# Shaping a nanobody against an actinomycete methyltransferase

A tyrosine in a surface loop, flanked by acidic residues and lying near helices that offer small and hydrophobic side chains, marks our site. The target is an S-adenosyl methyltransferase from Actinomycetes, possibly just one domain of it, and the binder is a nanobody of 118 residues. Every structure and every effect on binding here comes from computation, not measurement.

Target sequence: MSSFREYYSSWWMSAEPLDAFLRRVAPEGKDPAFVYVDNDPLVLTHARALLTSRPEGATRYLDADLYDMELVLREAARTLDFSQPVAVLFMGVLGHVAEDAVALGLVGAALDAVVSGSYLALYDGTDLTPAAVESARIWNESAALPYHLRSPARLARFFDGLELVEPGLVTVTRWRPDAEGREIDQFGAVGRKP

Starting nanobody: QVQLQESGGGLVQAGGSLRLSCAASGYTDSIILRGWYRQAPGKEREFVAAINSYGRTFYADSVKGRFTISRDNAKNTVYLQMNSLKPEDTAVYYCAALDKRSYGSPYWGQGTQVTVSS

Predicted structure:
């Protein structure tokens, strides 16, 4: 298994991990704490091991169910100071929430809990190519946890009211790359809460 | 292993109100989301409202401000209060419960007809 950064931050592995980027561009004294929302125990085990060795900012990984965002926030608040900026990261997980109204409400709850200057980062699979749609269909026939693709327009709604960090919502291989990348059917963005 | 029973449907004039109920029985300890869908003739089933284990509510844009979902944990029942009803709300309303163990496949009730006359 590669490092946690490769697993959690696959879209920005080419140039700069997202957590390093956000710490570098944060105003002095405003380094964000990080909340990674995932329910995969293997990912969370590696994340805890890797990020407990980093003294800058506070980091919290959660194995709570996405549908109970209140539990996620309560668990994060046990160790993180929500009066300081927080980056909340949903990396390839919101596709498990089939209804947009529910997914938007869950992300909205997380954003309501964080202060101005905090960040939302997410990526998910999109439905732009027949290959991606077929792959999701095959996955959903036998997967323990179905995954539903969204169009980029539907993903953009998660960032309503936020200030998109350039380049905005793009295929993840083109989010601040160090080399040319082909488009893939995964889109992501970073938004700052004004 | 979870059974859902809807009640409260019927005929009502536009502008009126109805309250739907959904009683759950069986092994409900792992239910993480409870809600309502509806299906009008010739249309796909669509999401209406949901409530999670902590009481956070979710609504389709078409019903926000008119419909309210709530729950009574002692009765293991969720409610859908439907106010300012429109003919477009005419549908069969289905109760749904999402179980953590059901791999994203909800349990469904049998449905209750709501008809809104103009």
């Amino acid at each position: 298994m590669s490092s946690f950064r490769e697993y959690y931050s696959s879209w920005w592995m080419s140039a700069e991990p997202l957590d390093a980027f956000l710490r570098r561009v944060a105003p002095e004294g405003k380094d964000p704490a990080f909340v990674y929302v995932d329910n995969d125990p293997l990912v969370l085990t590696h994340a805890r091991a890797l990020l407990t060795s980093r003294p800058e900012g506070a980091t919290r990984y959660l194995d709570a169910d996405l549908y109970d965002m209140e539990l996620v926030l309560r668990e994060a608040a046990r160790t993180l100071d929500f009066s300081q900026p927080v980056a909340v990261l949903f990396m390839g997980v919101l596709g498990h929430v089939a209804e947009d109204a529910v997914a938007l409400g869950l992300v909205g709850a997380a954003l309501d809990a964080v202060v101005s200057g905090s960040y939302l980062a997410l990526y998910d699979g999109t439905d732009l190519t027949p290959a991606a749609v077929e792959s999701a269909r095959i996955w959903n026939e036998s997967a323990a946890l179905p995954y539903h693709l969204r169009s980029p327009a539907r993903l953009a709604r998660f960032f309503d009211g936020l200030e998109l960090v350039e380049p905005g919502l793009v295929t993840v291989t083109r989010w601040r790359p160090d080399a040319e990348g082909r488009e893939i059917d995964q889109f992501g963005a970073v938004g700052r809460k004004p | 292993q979870v059974q859902l029973q809807e009640s409260g449907g019927g005929l009502v004039q536009a502008g009126g109100s109805l309250r739907l109920s959904c009683a759950a029985s069986g092994y409900t300890d792992s239910i993480i989301l409870r809600g309502w869908y509806r299906q009008a003739p010739g249309k796909e089933r669509e999401f209406v409202a949901a409530i999670n284990s902590y009481g956070r509510t979710f609504y389709a844009d078409s019903v926000k401000g008119r419909f309210t979902i709530s729950r009574d944990n002692a009765k293991n029942t969720v409610y859908l209060q439907m106010n300012s009803l429109k003919p477009e709300d005419t549908a069969v309303y289905y109760c749904a419960a999402l179980d953590k163990r059901s791999y994203g496949s909800p349990y469904w009730g049998q449905g209750t007809q709501v008809t809104v006359s103009s």

Numbering runs sequentially along each chain, without an antibody scheme. At the start, binder Ile32, Leu33 and Leu98 gather around that tyrosine, target Tyr67. The binder's CDR2 loop meets target Asp68 and Glu70, while binder Phe47 and Phe58 lie against the helix carrying target Val102. Each candidate is compared with the baseline, the best design so far.

## 1. Positions 54 and 98

What would you expect Tyr54 to Phe, together with Leu98 to Ile, to do to binding? Probably weaken it greatly, the prediction says.

Binder Tyr54, in CDR2, rests against target Asp68, Glu70 and Leu71, and binder Leu98, in CDR3, against target Tyr67. One substitution removes a hydroxyl beside acidic residues, and the other moves a branch closer to the backbone. Both look mild, yet the candidate has no reliable docked position, and we cannot tell which is responsible.

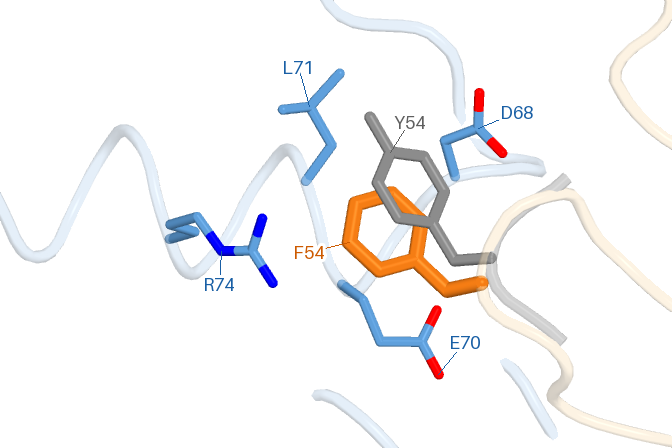
Binder Tyr54 to Phe near target Asp68, Glu70 and Leu71, with the old side chain gray, the new one orange and target residues blue. Throughout, dashed lines are the polar contacts of just the one model drawn; the text goes by what most predictions agree on, which may be fewer bonds.

## 2. Position 56

Does Arg56 to Phe undermine what the baseline does well? Yes, predicted binding falls sharply.

Binder Arg56, in CDR2, forms a salt bridge with target Glu70 and reaches target Ala109. Phenylalanine replaces that flexible, charged chain with a rigid ring, and no convincing complex emerges. The lost charge, the new shape or both could be to blame.

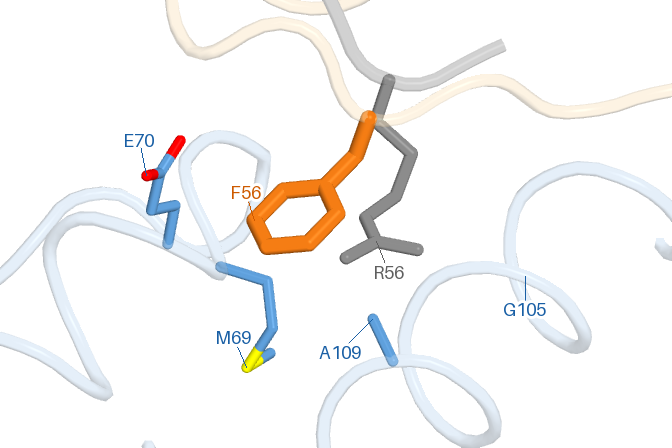
Binder Arg56 to Phe near target Met69, Glu70, Gly105 and Ala109.

## 3. Positions 56 and 103

Would Arg56 to Leu, with Tyr103 to Arg, help or hurt the interaction? Help, by prediction, and this pair enters the baseline.

Binder Leu56 gives up the salt bridge and only grazes target Glu70, Gly105, Leu106 and Ala109. In CDR3, Tyr103 merely brushed target Ala144, whereas Arg103 pairs with target Asp65 and lies along target Tyr67 and Leu145. A long, positive side chain plausibly suits that acidic and aromatic patch, though neither substitution can claim the gain alone. We do learn that the salt bridge from position 56 is dispensable in this combination.

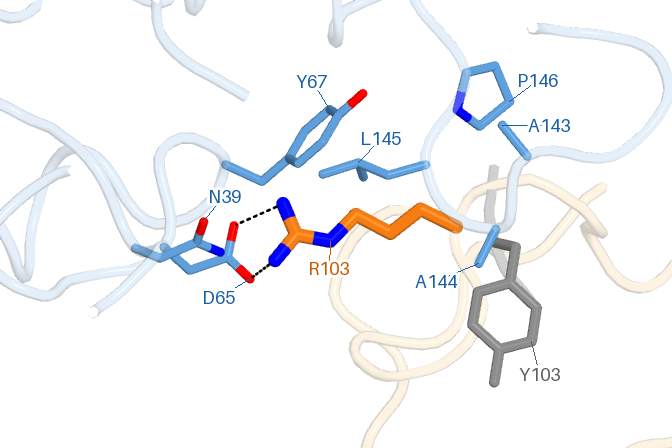
Binder Tyr103 to Arg near target Asp65, Tyr67, Ala144 and Leu145.

## 4. Positions 55 and 98

Is there any binding penalty from Gly55 to Asn plus Leu98 to Tyr? Yes, a large predicted one.

Binder position 55, in CDR2, has no lasting target contact either way. Binder Leu98 touches target Tyr67, but Tyr98 does not, perhaps because the ring is too bulky for that spot. Elsewhere, binder Leu33 loses target Val102 and binder Arg103 loses target Leu145. New contacts, from binder Ile32 to target Asp65 and binder Tyr54 to target Arg74, evidently do not compensate. Asn55 may also contribute by restricting the loop.

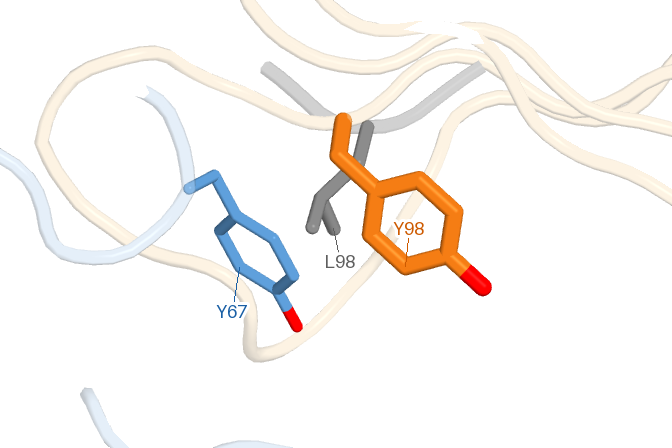
Binder Leu98 to Tyr beside target Tyr67.

## 5. Position 54

What do you suppose Tyr54 to Gly does to the strength of binding? It is predicted to strengthen it, and Gly54 joins the baseline.

The binder's ring covered target Asp68, Glu70 and Leu71, while glycine scarcely reaches Glu70. However, the backbone of binder Leu56 now makes a hydrogen bond to target Glu70. Glycine's small size and flexibility probably let CDR2 settle against that carboxylate, an arrangement that seems worth more than the ring's contacts.

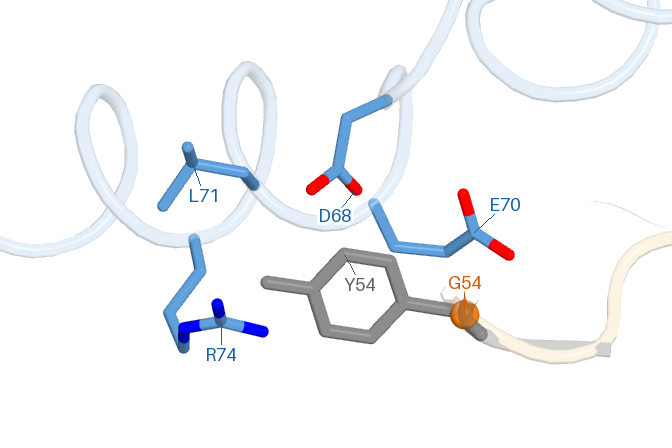
Binder Tyr54 to Gly near target Asp68, Glu70, Leu71 and Arg74.

## 6. Position 106

Does Pro106 to Tyr erode the baseline's hold on the target? No, predicted binding keeps pace, and the baseline retains its proline.

This binder position, in CDR3, has no persistent contact with the target before or after. A larger side chain presumably gains little when it has nothing to meet.

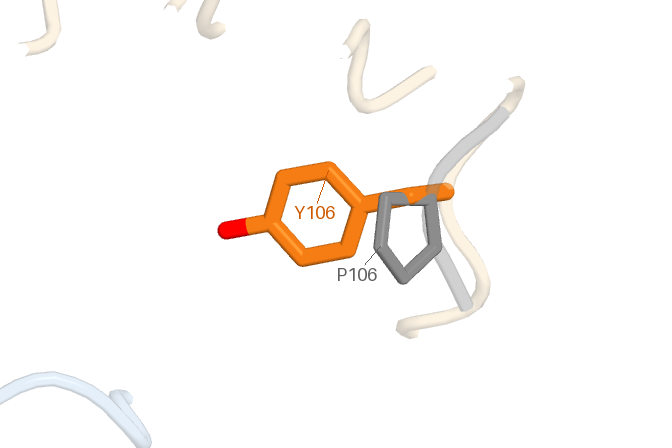
Binder Pro106 to Tyr, with no target residue close enough to be drawn.

## 7. Position 56

Would Leu56 to Pro help or hurt? It hurts the modelled interaction badly.

Binder Leu56 leans on target Glu70 and hydrogen bonds to it through the backbone. Proline has no amide hydrogen to donate, and it touches target Asp68 instead. Binder Asn52 also loses its hydrogen bonds to target Glu70 and the Tyr67 backbone, now simply resting against Tyr67. The likely reading is that proline disrupts the polar network of the whole loop.

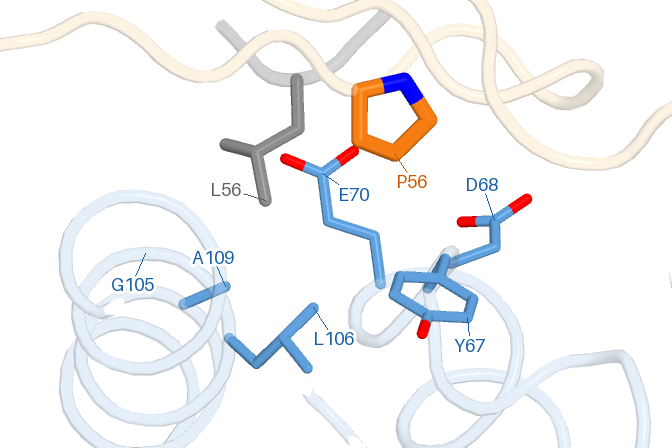
Binder Leu56 to Pro near target Tyr67, Asp68 and Glu70.

## 8. Positions 32 and 33

Do Ile32 to Val and Leu33 to His carry a binding cost? Yes, the computed cost is heavy.

Both original CDR1 residues press against target Tyr67. Valine shortens one, histidine makes the other polar, and the candidate finds no dependable pose. The target's ring may need a close hydrophobic cover, although the two effects cannot be separated.

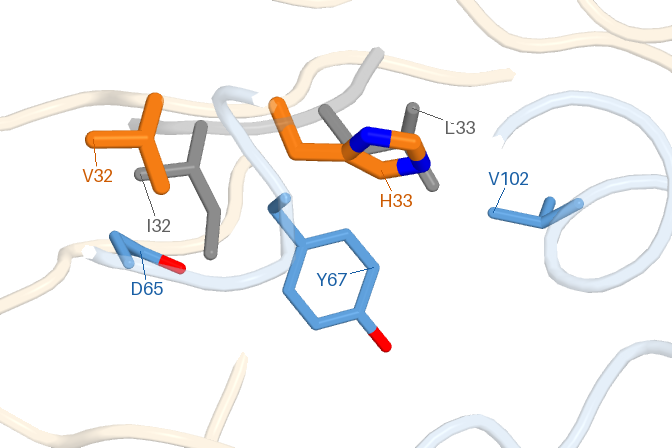
Binder Ile32 to Val and Leu33 to His near target Asp65, Tyr67 and Val102.

## 9. Position 100

What would you expect from Lys100 to Arg? Probably nothing: predicted binding is about the same, so lysine stays.

Binder Lys100, in CDR3, only skims target Asp65, whereas arginine forms a salt bridge with it. The contacts do not explain why this brings no gain. Perhaps an exposed ion pair adds little when the position is already positive.

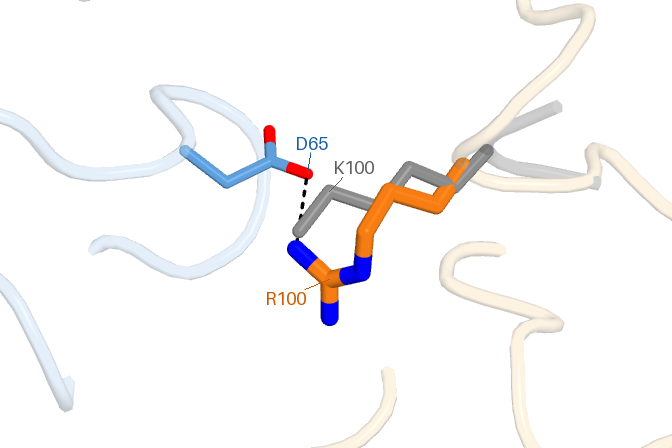
Binder Lys100 to Arg beside target Asp65.

## 10. Position 56

Does Leu56 to Phe undercut the baseline? Yes, it is predicted to bind far less well.

The binder's new ring lies on target Gly105 and Ala109, giving up both leucine's side-chain contact and its backbone hydrogen bond with target Glu70. Phenylalanine has now fared poorly in place of both arginine and leucine, which suggests that its shape is the trouble.

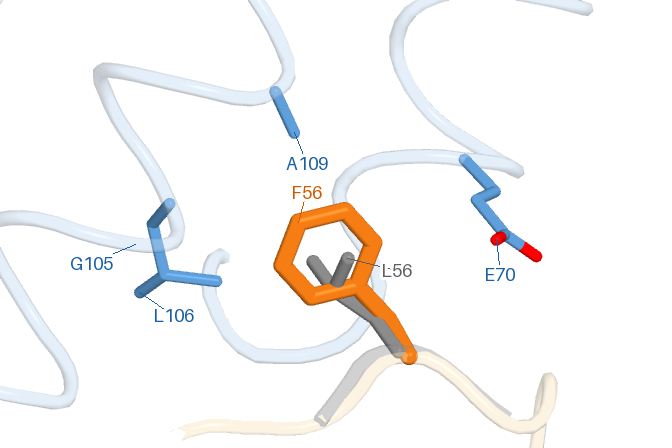
Binder Leu56 to Phe near target Glu70, Gly105, Leu106 and Ala109.

## 11. Positions 54 and 58

Would Gly54 to Ala, with Phe58 to Trp, help or hurt the interaction? Hurt, and severely, in the prediction.

Binder Phe58, in CDR2, sits on a helical surface formed by target Ala101, Val102, Gly105 and Leu106. Glycine's lack of a side chain leaves room for a flat ring, but tryptophan may be too wide. Alanine, meanwhile, could constrain the loop where binder Gly54 approaches target Glu70. With no trustworthy pose, both explanations remain open.

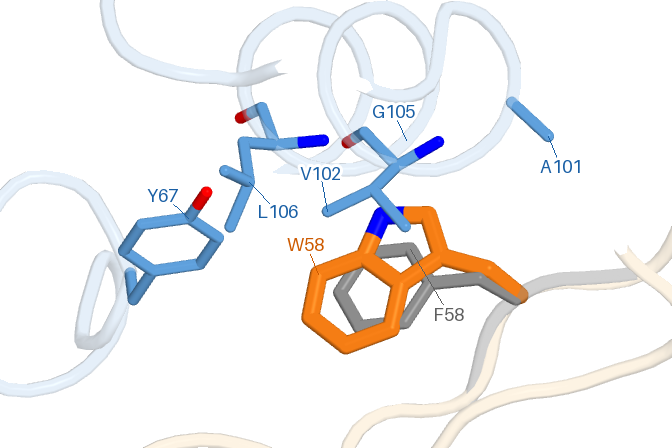
Binder Phe58 to Trp, with the variant laid onto the earlier design's pose, near target Ala101, Val102, Gly105 and Leu106.

## 12. Positions 58 and 103

Any penalty from Phe58 to Ile together with Arg103 to Phe? Yes, expected binding drops steeply.

Isoleucine stays hydrophobic but lacks the flat face that binder Phe58 presents to the target helix. Binder Arg103, which in this baseline rests against target Ala144, loses its charge and flexibility. The candidate cannot be placed with confidence, and either substitution might account for that.

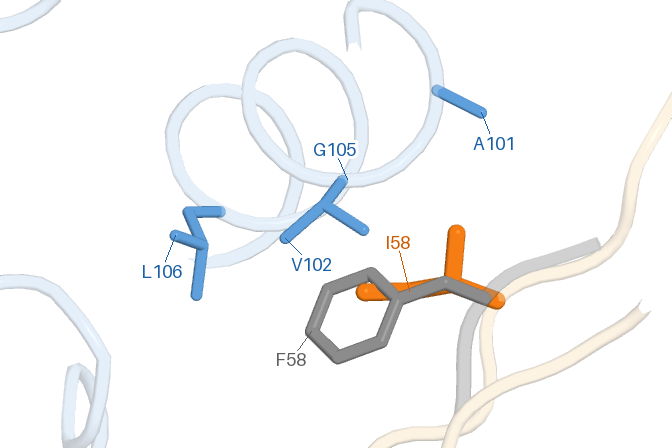
Binder Phe58 to Ile near target Ala101, Val102, Gly105 and Leu106.

## 13. Positions 52 and 56

How do you think Asn52 to Ser and Leu56 to Ser affect binding? They probably weaken it a great deal, going by the prediction.

Binder Asn52, in CDR2, hydrogen bonds to target Glu70 and the backbone of target Tyr67. Serine is polar too, but may be too short to span them. A serine at binder position 56 also removes leucine's hydrophobic bulk beside target Glu70. No settled complex appears, so we cannot apportion the loss.

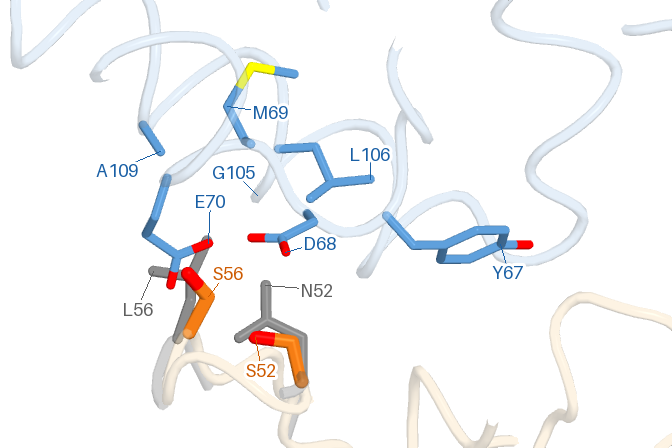
Binder Asn52 to Ser and Leu56 to Ser, laid onto the earlier design's pose, near target Tyr67, Asp68 and Glu70.

## 14. Positions 52 and 58

Does Asn52 to Asp, with Phe58 to Val, undermine the baseline? Yes, predicted binding is far poorer.

Aspartate keeps the size of binder Asn52 but loses its side-chain hydrogen bond donor and brings a negative charge toward target Glu70. Valine would cover less of the target helix than binder Phe58 does. Either could plausibly explain why no credible pose is found.

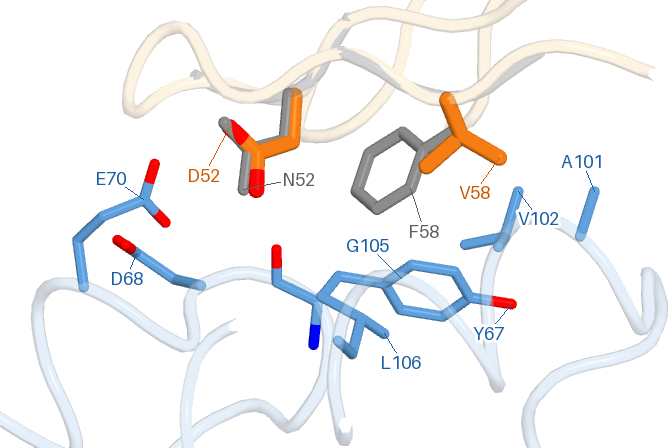
Binder Asn52 to Asp and Phe58 to Val, laid onto the earlier design's pose, near target Tyr67, Glu70, Val102 and Leu106.

## 15. Position 54

Would Gly54 to Asn help or hurt? It plainly hurts predicted binding, though not drastically.

Binder Asn54 hydrogen bonds to target Asp68 and touches target Glu70 more fully than glycine does. But the backbone bond from binder Leu56 to target Glu70 disappears. That bond was also absent with Tyr54, so a side chain here seems to cost the loop its preferred fit.

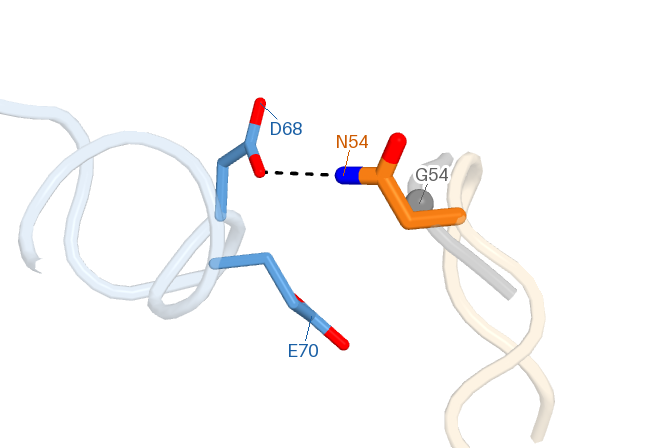
Binder Gly54 to Asn beside target Asp68 and Glu70.

## 16. Positions 32 and 58

Is there a price for Ile32 to Val plus Phe58 to Leu? Yes, a large one in computed binding.

Both substitutions trim hydrophobic side chains: binder Ile32 against target Tyr67, and binder Phe58 against the target helix. The candidate has no well-defined docked position. Hydrophobicity alone appears insufficient at one or both sites, but neither substitution has been tested by itself.

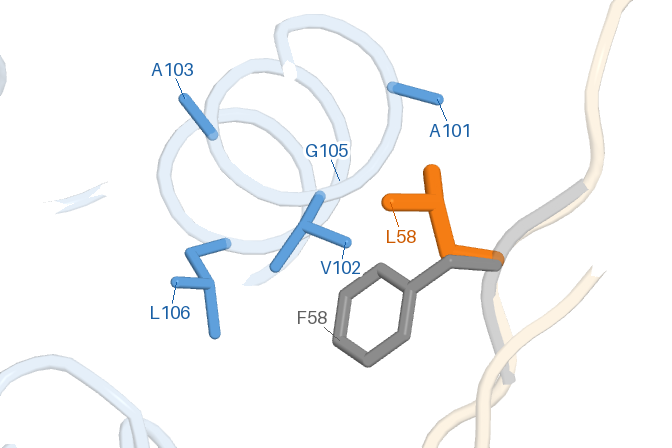
Binder Phe58 to Leu, with the variant laid onto the earlier design's pose, near target Ala101, Val102, Gly105 and Leu106.

## 17. Position 56

What would you expect Leu56 to Tyr to do? Probably weaken binding markedly, according to the prediction.

Binder Tyr56 touches target Glu70 and Ala109, but leucine's backbone hydrogen bond to Glu70 is gone. As with phenylalanine, a ring seems to keep the loop from seating properly, and the added hydroxyl offers no rescue.

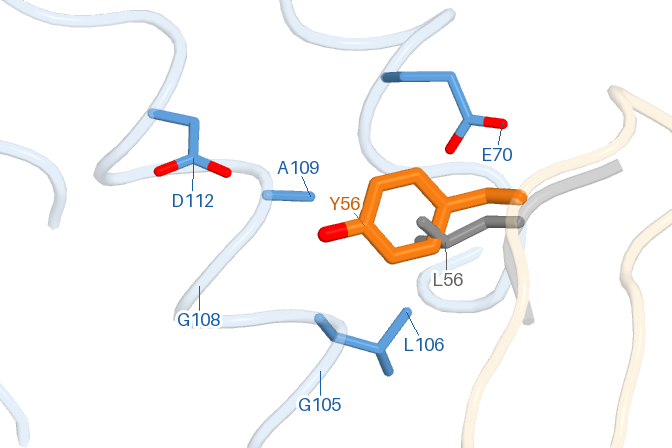
Binder Leu56 to Tyr near target Glu70, Gly105, Ala109 and Asp112.

## The resulting design

The best design overall is candidate 5, which carries Tyr54 to Gly, Arg56 to Leu and Tyr103 to Arg. It is predicted to bind better than the starting nanobody, with moderate confidence in its interface.

Final nanobody: QVQLQESGGGLVQAGGSLRLSCAASGYTDSIILRGWYRQAPGKEREFVAAINSGGLTFYADSVKGRFTISRDNAKNTVYLQMNSLKPEDTAVYYCAALDKRSRGSPYWGQGTQVTVSS

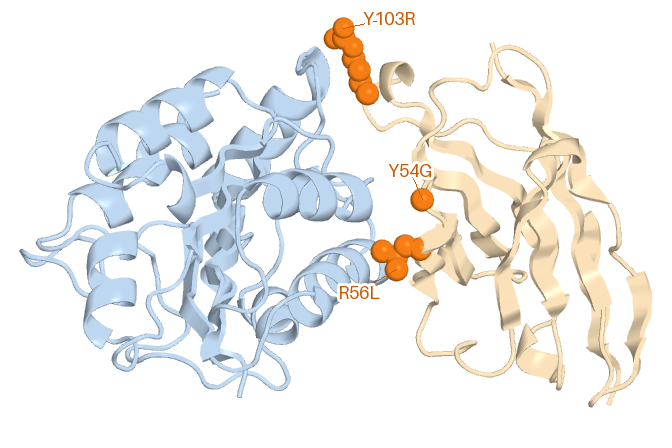
The whole final complex, with the target pale blue, the binder pale orange and side chains that differ from the start as orange spheres.

## What this target wants

The predictions favor a hydrophobic cover for target Tyr67, supplied by binder Ile32, Leu33 and Leu98, and a flat ring, binder Phe58, on the helix around target Gly105. Every replacement at these positions fared badly, though always alongside another substitution.

Around target Glu70, they favor precise hydrogen bonding: a neutral amide at binder position 52, glycine at 54, and leucine at 56 with its backbone free to bond. They disfavor proline or aromatic rings at 56, and side chains at 54 that displace that bond.

Arginine at binder position 103 is favored in company with Leu56, although in the final model it touches target Ala144 and lacks its earlier salt bridge. The framework contributes too, untested by substitution: binder Tyr37 hydrogen bonds to target Glu99, binder Phe47 lies against target Glu99, Ala101 and Val102, and binder Asp61 pairs with target Arg157. Substitutions at binder positions 100 and 106 bring no predicted benefit. Above all, the predictions favor preserving the fit of CDR2 over adding side-chain contacts at its expense.